The target is Trafficking protein particle complex subunit 2.

Target sequence: MNSFFVMVGSDDTLLFENQVINNGKAASLASVGLSSGMDKADQKDVLTHFVLFSALDVVDEEMWRTQNMFLRKVDKFEEWEVSAFVTAGNIRFLILHDARNDDGIRTFFTRVYDLYMKMALNPFYKLNSPITSPSFAAKVRALADEHL

Starting binder sequence: NKKKKKKKKKKKKRKKRQKLMRGIRRILRMLLKMILKAKKDGDKKALEKLKKILEKFFKALKEERAKADPDDKKYFDRALRTIELLLELVKVQ

Predicted structure:
């Protein structure tokens, strides 16, 4: 399953992003964090960000209709689907994915939410600021390898 | 009675805003498809025309944002951000 994962702050700031390519679970070196997992400013990155950011309107509307944190298939683009997870603090997790894996995606979101909650308890973390911790990125990558 | 009237007015305003944003989203998705087709075809004339349409739309939305209620400004900012992304796509060969 190929996927692109982002965390978006309550003010729409991009907090975190990670690309997952899962053809045979390559356990690539630990350098696959934020710096190696994202292509800079090329057309694929711009298109991916457009699709994910345009989905936020649909996510925000869907929140009015349900109490579920996990929002499955809120948007589509070509063969790609967008799934979302909305925290009580209105932090939005979004994943753009090319294969159906609702259970894996739900578990991934739930585990990342646990990581986020632990990180957000740090009094030095400013709400809605980018998440730059290499430890956080490595843990998110490991969760993606396990569940996606 | 007064509380009920205020809730009705707020709900009507939100529905009007949601309708507007869905329309804007539809237009931007259409423009994305036109940009991608023009890039695939190597049609530089179409890309230049699309660039000008996006610049006009950006300016118009910026003006609407300035008039919007504070609670609605974030939805205009989101739309403006997606136009900026489309403008980047139009620039890249």
């Amino acid at each position: 399953m190929n996927s692109f994962f982002v965390m978006v702050g309550s003010d729409d700031t991009l907090l975190f992003e990670n690309q997952v390519i899962n053809n045979g679970k390559a356990a690539s070196l630990a350098s696959v964090g934020l710096s190696s997992g994202m292509d800079k400013a090329d057309q694929k990155d711009v298109l991916t960000h457009f699709v994910l950011f345009s989905a936020l309107d649909v996510v925000d509307e869907e929140m009015w209709r349900t109490q579920n944190m996990f929002l499955r298939k809120v948007d589509k683009f070509e063969e790609w689907e967008v799934s979302a997870f909305v925290t009580a603090g209105n932090i939005r997790f979004l994943i753009l994915h090319d294969a159906r894996n609702d259970d894996g995606i739900r578990t991934f979101f739930t585990r990342v939410y646990d990581l986020y909650m632990k990180m957000a308890l740090n009094p030095f973390y400013k709400l809605n600021s980018p998440i730059t911790s290499p430890s956080f990125a490595a843990k998110v990558r490991a969760l993606a390898d396990e569940h996606l | 009675n007064k509380k009920k009237k205020k809730k009705k007015k707020k709900k009507k305003k939100r529905k009007k805003r949601q309708k507007l944003m869905r329309g804007i989203r539809r237009i931007l998705r259409m423009l994305l498809k036109m940009i991608l087709k023009a890039k695939k075809d190597g049609d530089k004339k179409a890309l230049e025309k699309l660039k000008k349409i996006l610049e006009k739309f950006f300016k118009a939305l910026k003006e609407e944002r300035a008039k919007a209620d504070p609670d609605d400004k974030k939805y205009f900012d989101r739309a403006l951000r997606t136009i900026e992304l489309l403008l980047e796509l139009v620039k890249v060969q």

Nothing here is measured at the bench: all structures and effects on binding are a model's predictions.

Round 1 makes one change to the binder, p.Val92Leu, and the predicted outcome for binding is an improvement. In the binder's C-terminal loop, valine has no lasting contact with the target. The longer leucine rests against target Asp42 and Gln43, and the backbone of binder Gln93 gains a hydrogen bond to Gln43. The extra reach probably helps settle the tail. This variant becomes the parent sequence, the design to beat.

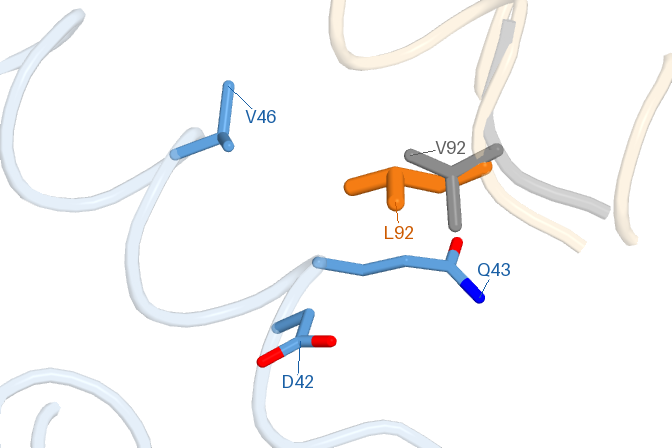
The p.Val92Leu site, with the old side chain gray, the new one orange, and target Asp42, Gln43 and Val46 blue. Each close-up shows one of several predicted models, with close polar atoms joined by dashes; some don't hold up in repeat predictions, and the text doesn't count them.

Round 2 pairs p.Arg22His with p.Arg25Met, and the model classifies the mutant as strongly affinity-reducing. These helix 1 arginines form salt bridges with target Glu61 and Asp75, respectively. Histidine only grazes Glu61, while methionine lies against target Ser54 and Asp57 without Arg25's salt bridge or its hydrogen bond to the Ser54 backbone. Removing positive charge from an acidic surface is the likely cost, though neither replacement can be blamed alone.

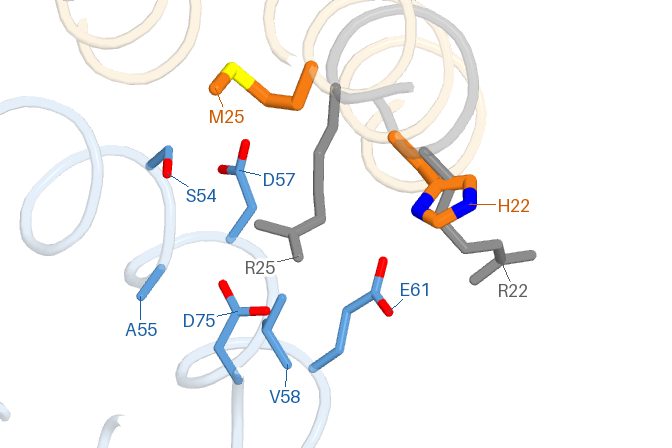
Replacements p.Arg22His and p.Arg25Met, with target Ser54, Asp57, Glu61 and Asp75.

In round 3, the variant carrying p.Leu32Tyr and p.Tyr75Phe gives a large predicted affinity loss. On helix 1, Tyr32 meets the same target residues as leucine: Leu47, Phe50 and Phe77. Position 75, on helix 3, remains marginal. Binder Lys33 gains a salt bridge to target Glu78, but binder Arg25, Leu89 and Gln93 lose contacts. A bulkier, more polar residue may fit the hydrophobic patch poorly, although the paired replacements leave the cause open.

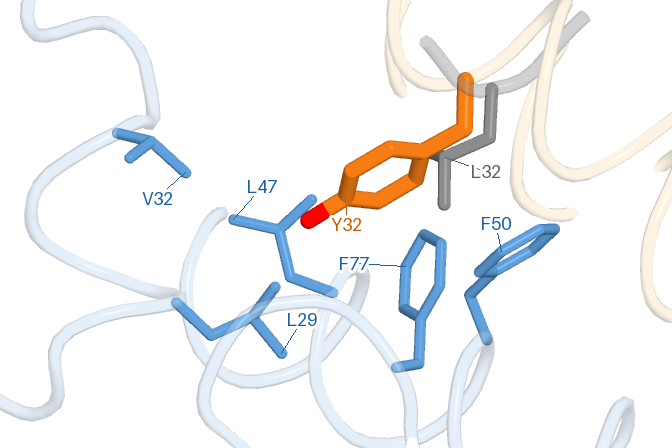
The p.Leu32Tyr site among target Leu47, Phe50 and Phe77.

The computed binding call for p.Tyr75His in round 4 is essentially no change. Tyrosine skims target Asp57 and Asp60, whereas histidine hydrogen-bonds to Asp57. Binder Leu36 and Leu89 gain packing against target Leu47, but binder Arg22 approaches the similarly charged target Arg65. These effects may cancel, and the parent sequence keeps tyrosine.

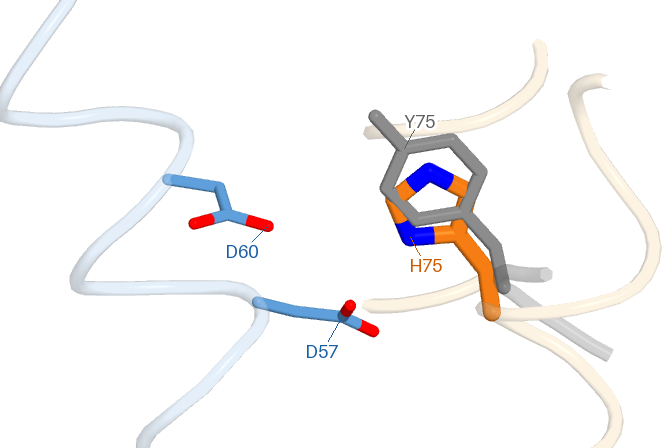
Replacement p.Tyr75His beside target Asp57 and Asp60.

For round 5, p.Leu36Thr is annotated as a predicted decline from the parent sequence. This helix 1 leucine only brushes target Phe77, and threonine similarly brushes Leu47. Binder Arg25 also loses its hydrogen bond to the target Ser54 backbone. Such faint local contacts explain little, though threonine's lower helix propensity may contribute.

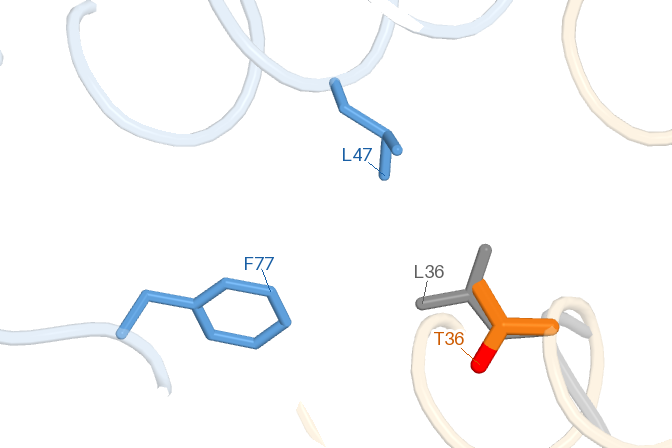
Replacement p.Leu36Thr with target Leu47 and Phe77.

Round 6 introduces p.Leu92Asn, and the predicted outcome for binding is a decline. Asparagine trades leucine's contacts with target Asp42 and Gln43 for Met38. Binder Leu89 and Gln93 also lose their hold on Gln43. Together with the valine result, this suggests that the position benefits from both length and a nonpolar surface.

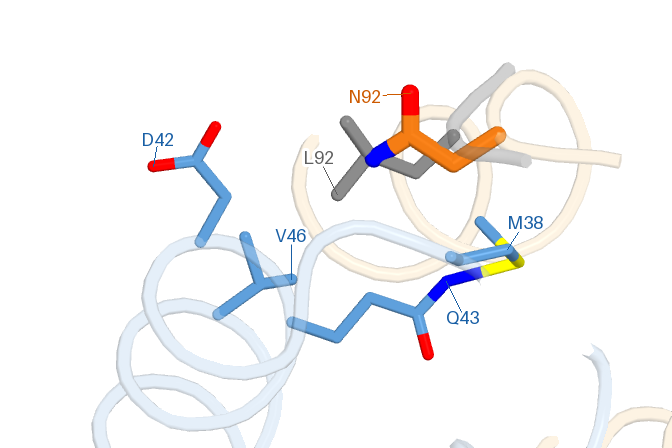
The p.Leu92Asn site with target Met38, Asp42 and Gln43.

The round 7 mutant, p.Gln93Leu, is classified by the model as affinity-reducing. Leucine at the binder's terminus lies against target Gln43, but the backbone hydrogen bond to that residue disappears. A side chain can influence where its backbone sits, and a polar one may suit this chain end better.

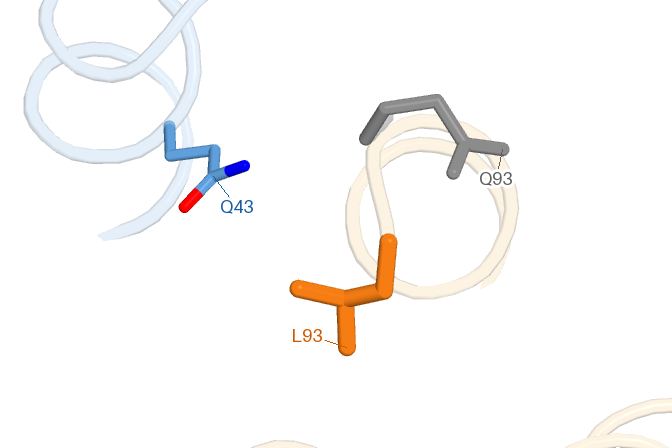
Replacement p.Gln93Leu next to target Gln43.

In round 8, variant p.Leu89Asp leads to a large predicted affinity loss. On helix 3, leucine sits against target Gln43 and Val46. With aspartate, the model cannot place the binder reliably, so there are no new contacts to interpret. Putting a charge against nonpolar Val46 is plausibly expensive, because the carboxylate would have to shed its water.

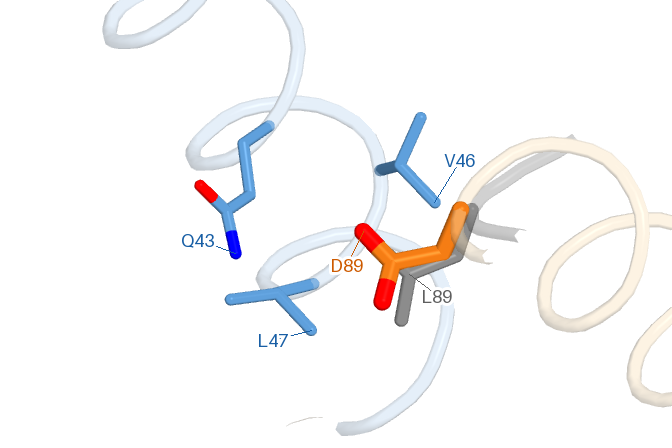
The p.Leu89Asp site with target Gln43, Val46 and Leu47.

The computed binding call for p.Leu86Met in round 9 is a large loss. Either residue reaches target Phe50 from helix 3, but packing elsewhere falls away: binder Leu28 leaves target Phe50, binder Thr82 leaves Phe53, and binder Glu88 leaves Val46. Leucine's branched shape may brace the surrounding interface in a way that flexible methionine cannot, even though both are hydrophobic.

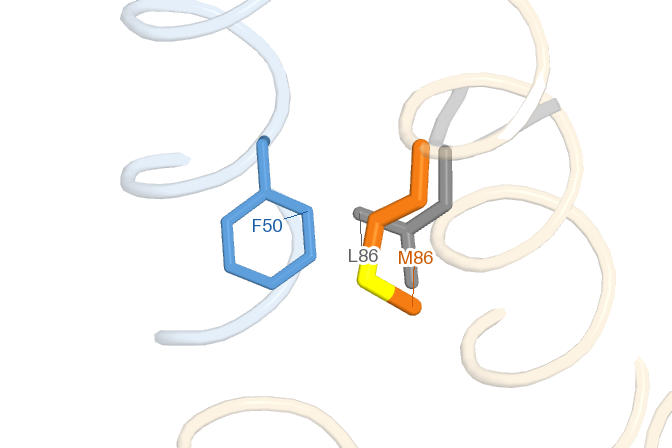
Replacement p.Leu86Met beside target Phe50.

For round 10, p.Arg78Tyr is annotated as a steep predicted decline from the parent sequence. From helix 3, arginine forms salt bridges with target Asp12, Asp57 and Asp60 and leans on Leu56, despite the nearby positive charge of target Arg92. The tyrosine variant yields no trustworthy arrangement of the complex. A neutral ring presumably cannot stand in for a cation in this acidic cluster.

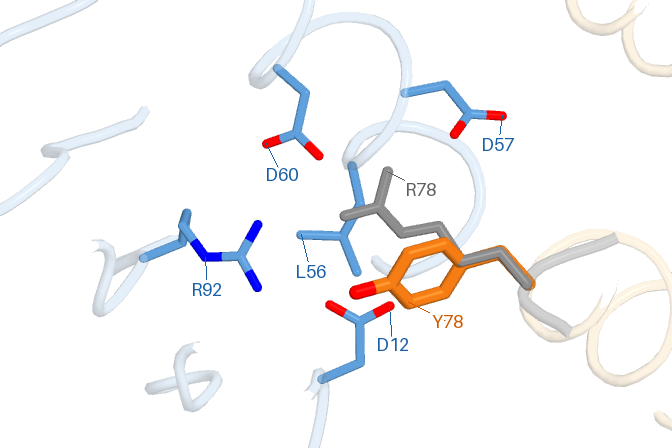
Variant p.Arg78Tyr laid onto the earlier design's pose, with target Asp12, Leu56, Asp57, Asp60 and Arg92.

Round 11 changes the binder by p.Thr82Phe, and the expected outcome for binding is a decline. This helix 3 position contacts target Phe50, Phe53 and Ser54 before and after. However, binder Arg81 loses target Phe53, binder Leu85 loses His49, and binder Arg25 loses its bond to the Ser54 backbone. The large ring may wedge its neighbours away from the target.

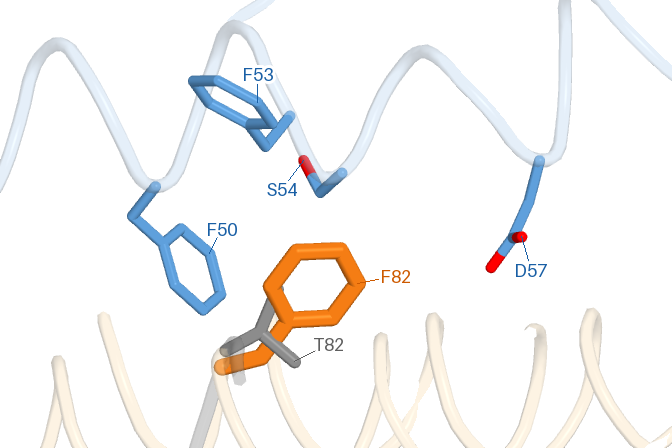
Replacement p.Thr82Phe among target Phe50, Phe53 and Ser54.

The round 12 mutant, p.Arg78Gln, is predicted to be strongly affinity-reducing. The binder docks differently, with glutamine against target Phe53 and the salt bridges to the aspartate cluster gone. Since both tyrosine and glutamine fare badly, hydrogen-bonding ability without positive charge appears insufficient here.

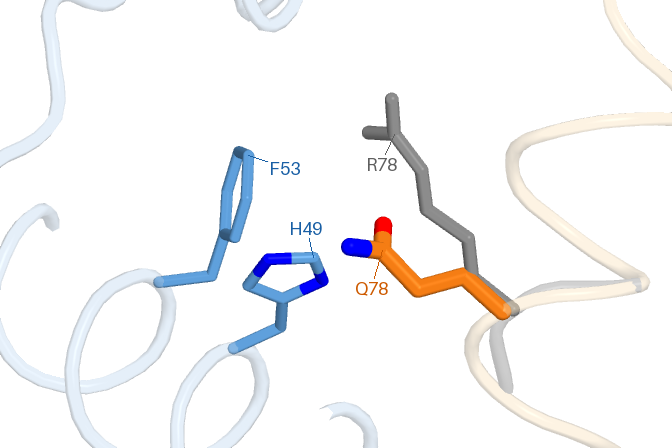
The p.Arg78Gln site, with the old binder laid onto the new pose beside target His49 and Phe53.

In round 13, variant p.Arg25Gln gives a predicted affinity loss. Glutamine touches target Ser54 but lacks arginine's hydrogen bond to that backbone, its packing against Val58 and its salt bridge with Asp75. This isolates a position changed in round 2 and suggests that arginine's length and charge matter in their own right.

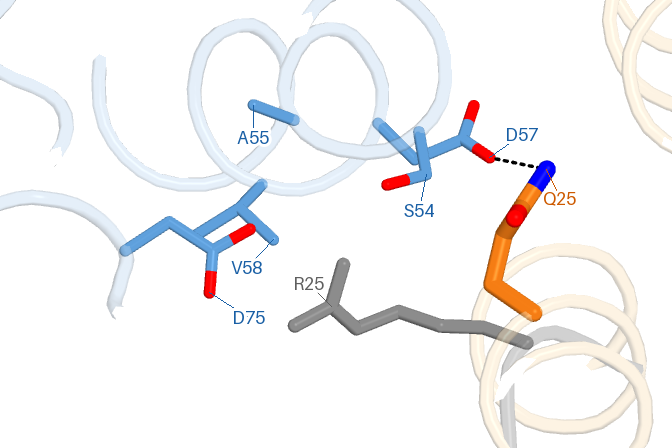
Replacement p.Arg25Gln with target Ser54, Val58 and Asp75.

The computed binding call for p.Thr82Asn in round 14 is a gain. Asparagine keeps threonine's packing against target Phe50 and Phe53, drops Ser54 and adds no hydrogen bond to the target, so the contacts do not explain the benefit. Comparison with phenylalanine suggests that a compact residue fits better. Asn82 joins Leu92 in the parent sequence.

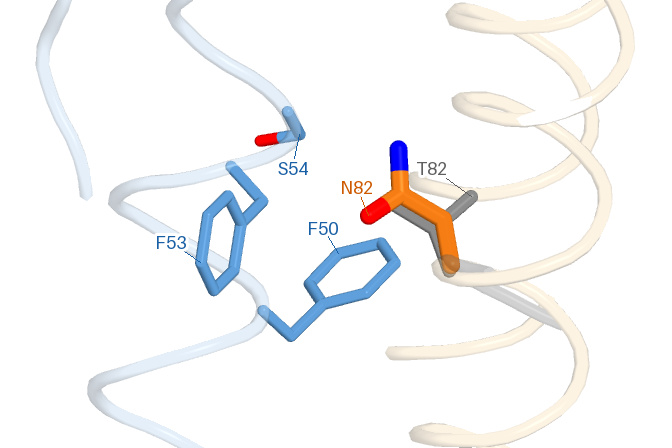
The p.Thr82Asn site with target Phe50, Phe53 and Ser54.

For round 15, p.Gln93Asn is annotated as no real departure from the parent sequence in predicted affinity. The terminal backbone hydrogen bond moves from target Gln43 to Ser35. Unlike leucine, asparagine preserves a polar attachment, which may be enough. Gln93 stays.

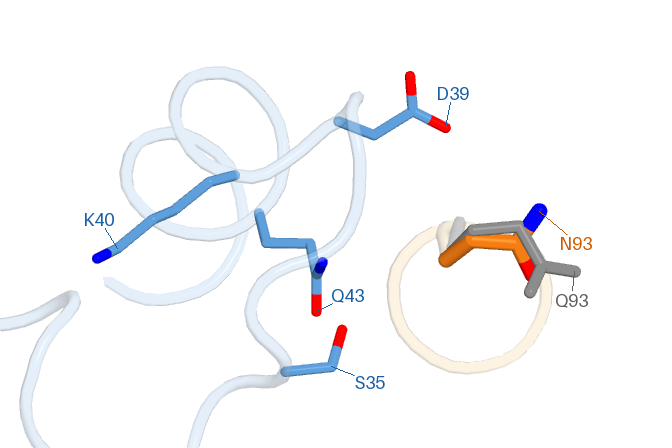
Replacement p.Gln93Asn with target Ser35, Asp39, Lys40 and Gln43.

Round 16 brings in p.Lys33Tyr, and the predicted outcome for binding is about the same. On helix 1, lysine has no persistent partner, while tyrosine lies against target Phe77. Meanwhile binder Arg29 loses its hydrogen bond to target Ser54, and binder Asn82 loses Phe53, possibly offsetting the aromatic contact. The replacement is not kept.

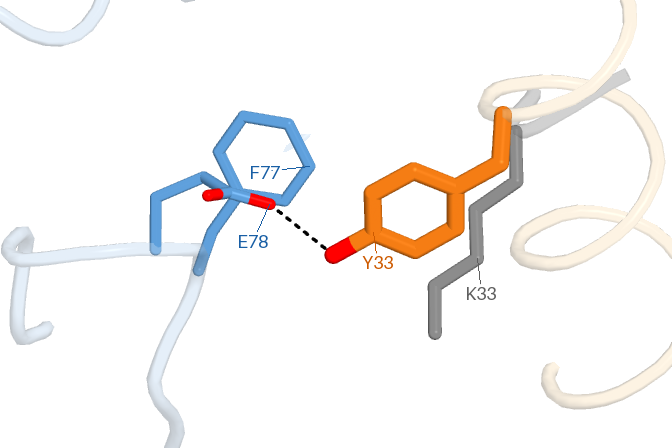
Replacement p.Lys33Tyr beside target Phe77 and Glu78.

The round 17 mutant, p.Leu85Phe, is classified by the model as roughly affinity-neutral. On helix 3, phenylalanine retains leucine's contacts with target Val46, His49 and Phe50 and adds Phe53. Binder Asn82 in turn exchanges Phe53 for Ser54, so packing seems merely redistributed. The parent sequence keeps leucine.

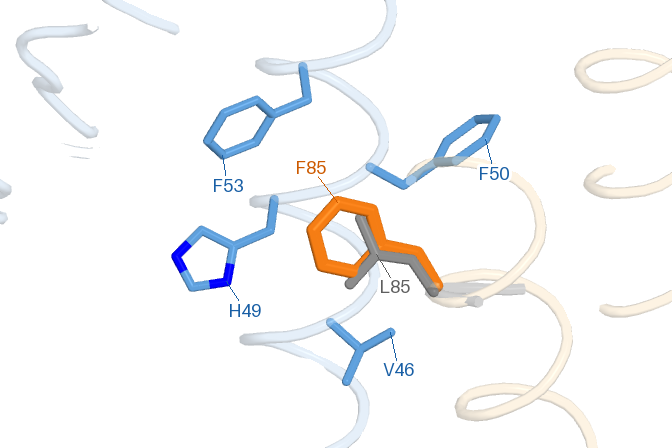
The p.Leu85Phe site among target Val46, His49, Phe50 and Phe53.

In round 18, the variant combining p.Met21Gln and p.Lys74Ile gives a predicted affinity gain. On helix 1, methionine hardly reaches target Asp57, whereas glutamine's amide hydrogen-bonds to it and packs alongside. On helix 3, isoleucine exchanges lysine's hydrogen bond to the target Ser10 backbone for packing against Asp11 and Asp12. Binder Arg22 loses packing against target Glu61 but keeps the salt bridge. Either replacement, or both, could supply the benefit, and both are carried forward.

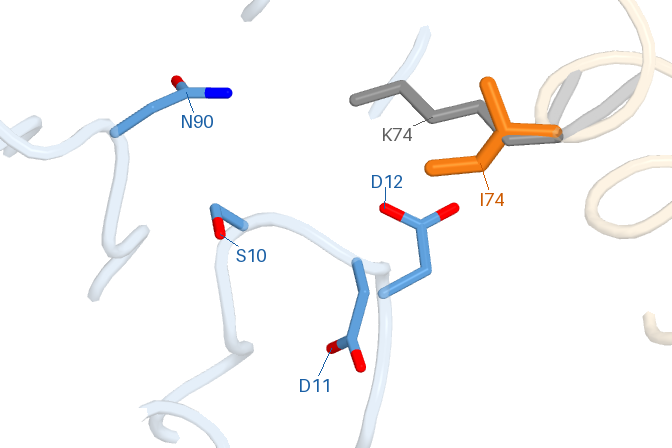
Replacement p.Lys74Ile with target Ser10, Asp11 and Asp12.

The best design therefore carries p.Met21Gln, p.Lys74Ile, p.Thr82Asn and p.Val92Leu. Its predicted binding is far better than that of the starting binder, and its interface is modelled with confidence.

Final binder sequence: NKKKKKKKKKKKKRKKRQKLQRGIRRILRMLLKMILKAKKDGDKKALEKLKKILEKFFKALKEERAKADPDDKIYFDRALRNIELLLELVKLQ

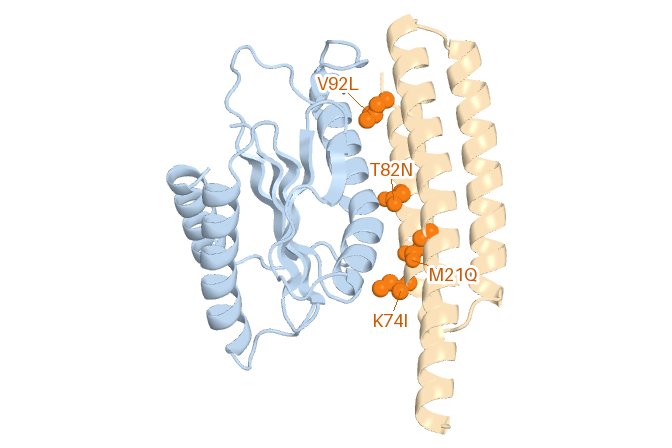
The whole final complex, with the target pale blue, the binder pale orange, and side chains that differ from the start as orange spheres.

For this target, the predictions favor a closely fitted hydrophobic centre beside long, positively charged side chains. Binder leucines 28, 32, 85, 86 and 89 cover the surface around target Val46, Leu47, Phe50 and Phe77. Position 85 tolerates phenylalanine, while position 82 does best with compact asparagine. Binder Arg78 serves target Asp12, Asp57 and Asp60, and binder Arg25 serves Asp75. Binder Arg22 and Arg29 also form salt bridges, although neither is tested alone.

At the edges, the predictions favor leucine at binder position 92 and a polar amide at 93, both near target Gln43, along with the pairing of Gln21 and Ile74. They disfavor neutral replacements for binder Arg25 or Arg78, aspartate at 89, methionine at 86, threonine at 36 and a bulky ring at 82. Extra contacts at 33, 75 or 85 bring no clear predicted gain, so each new contact is best weighed against what shifts elsewhere in the interface.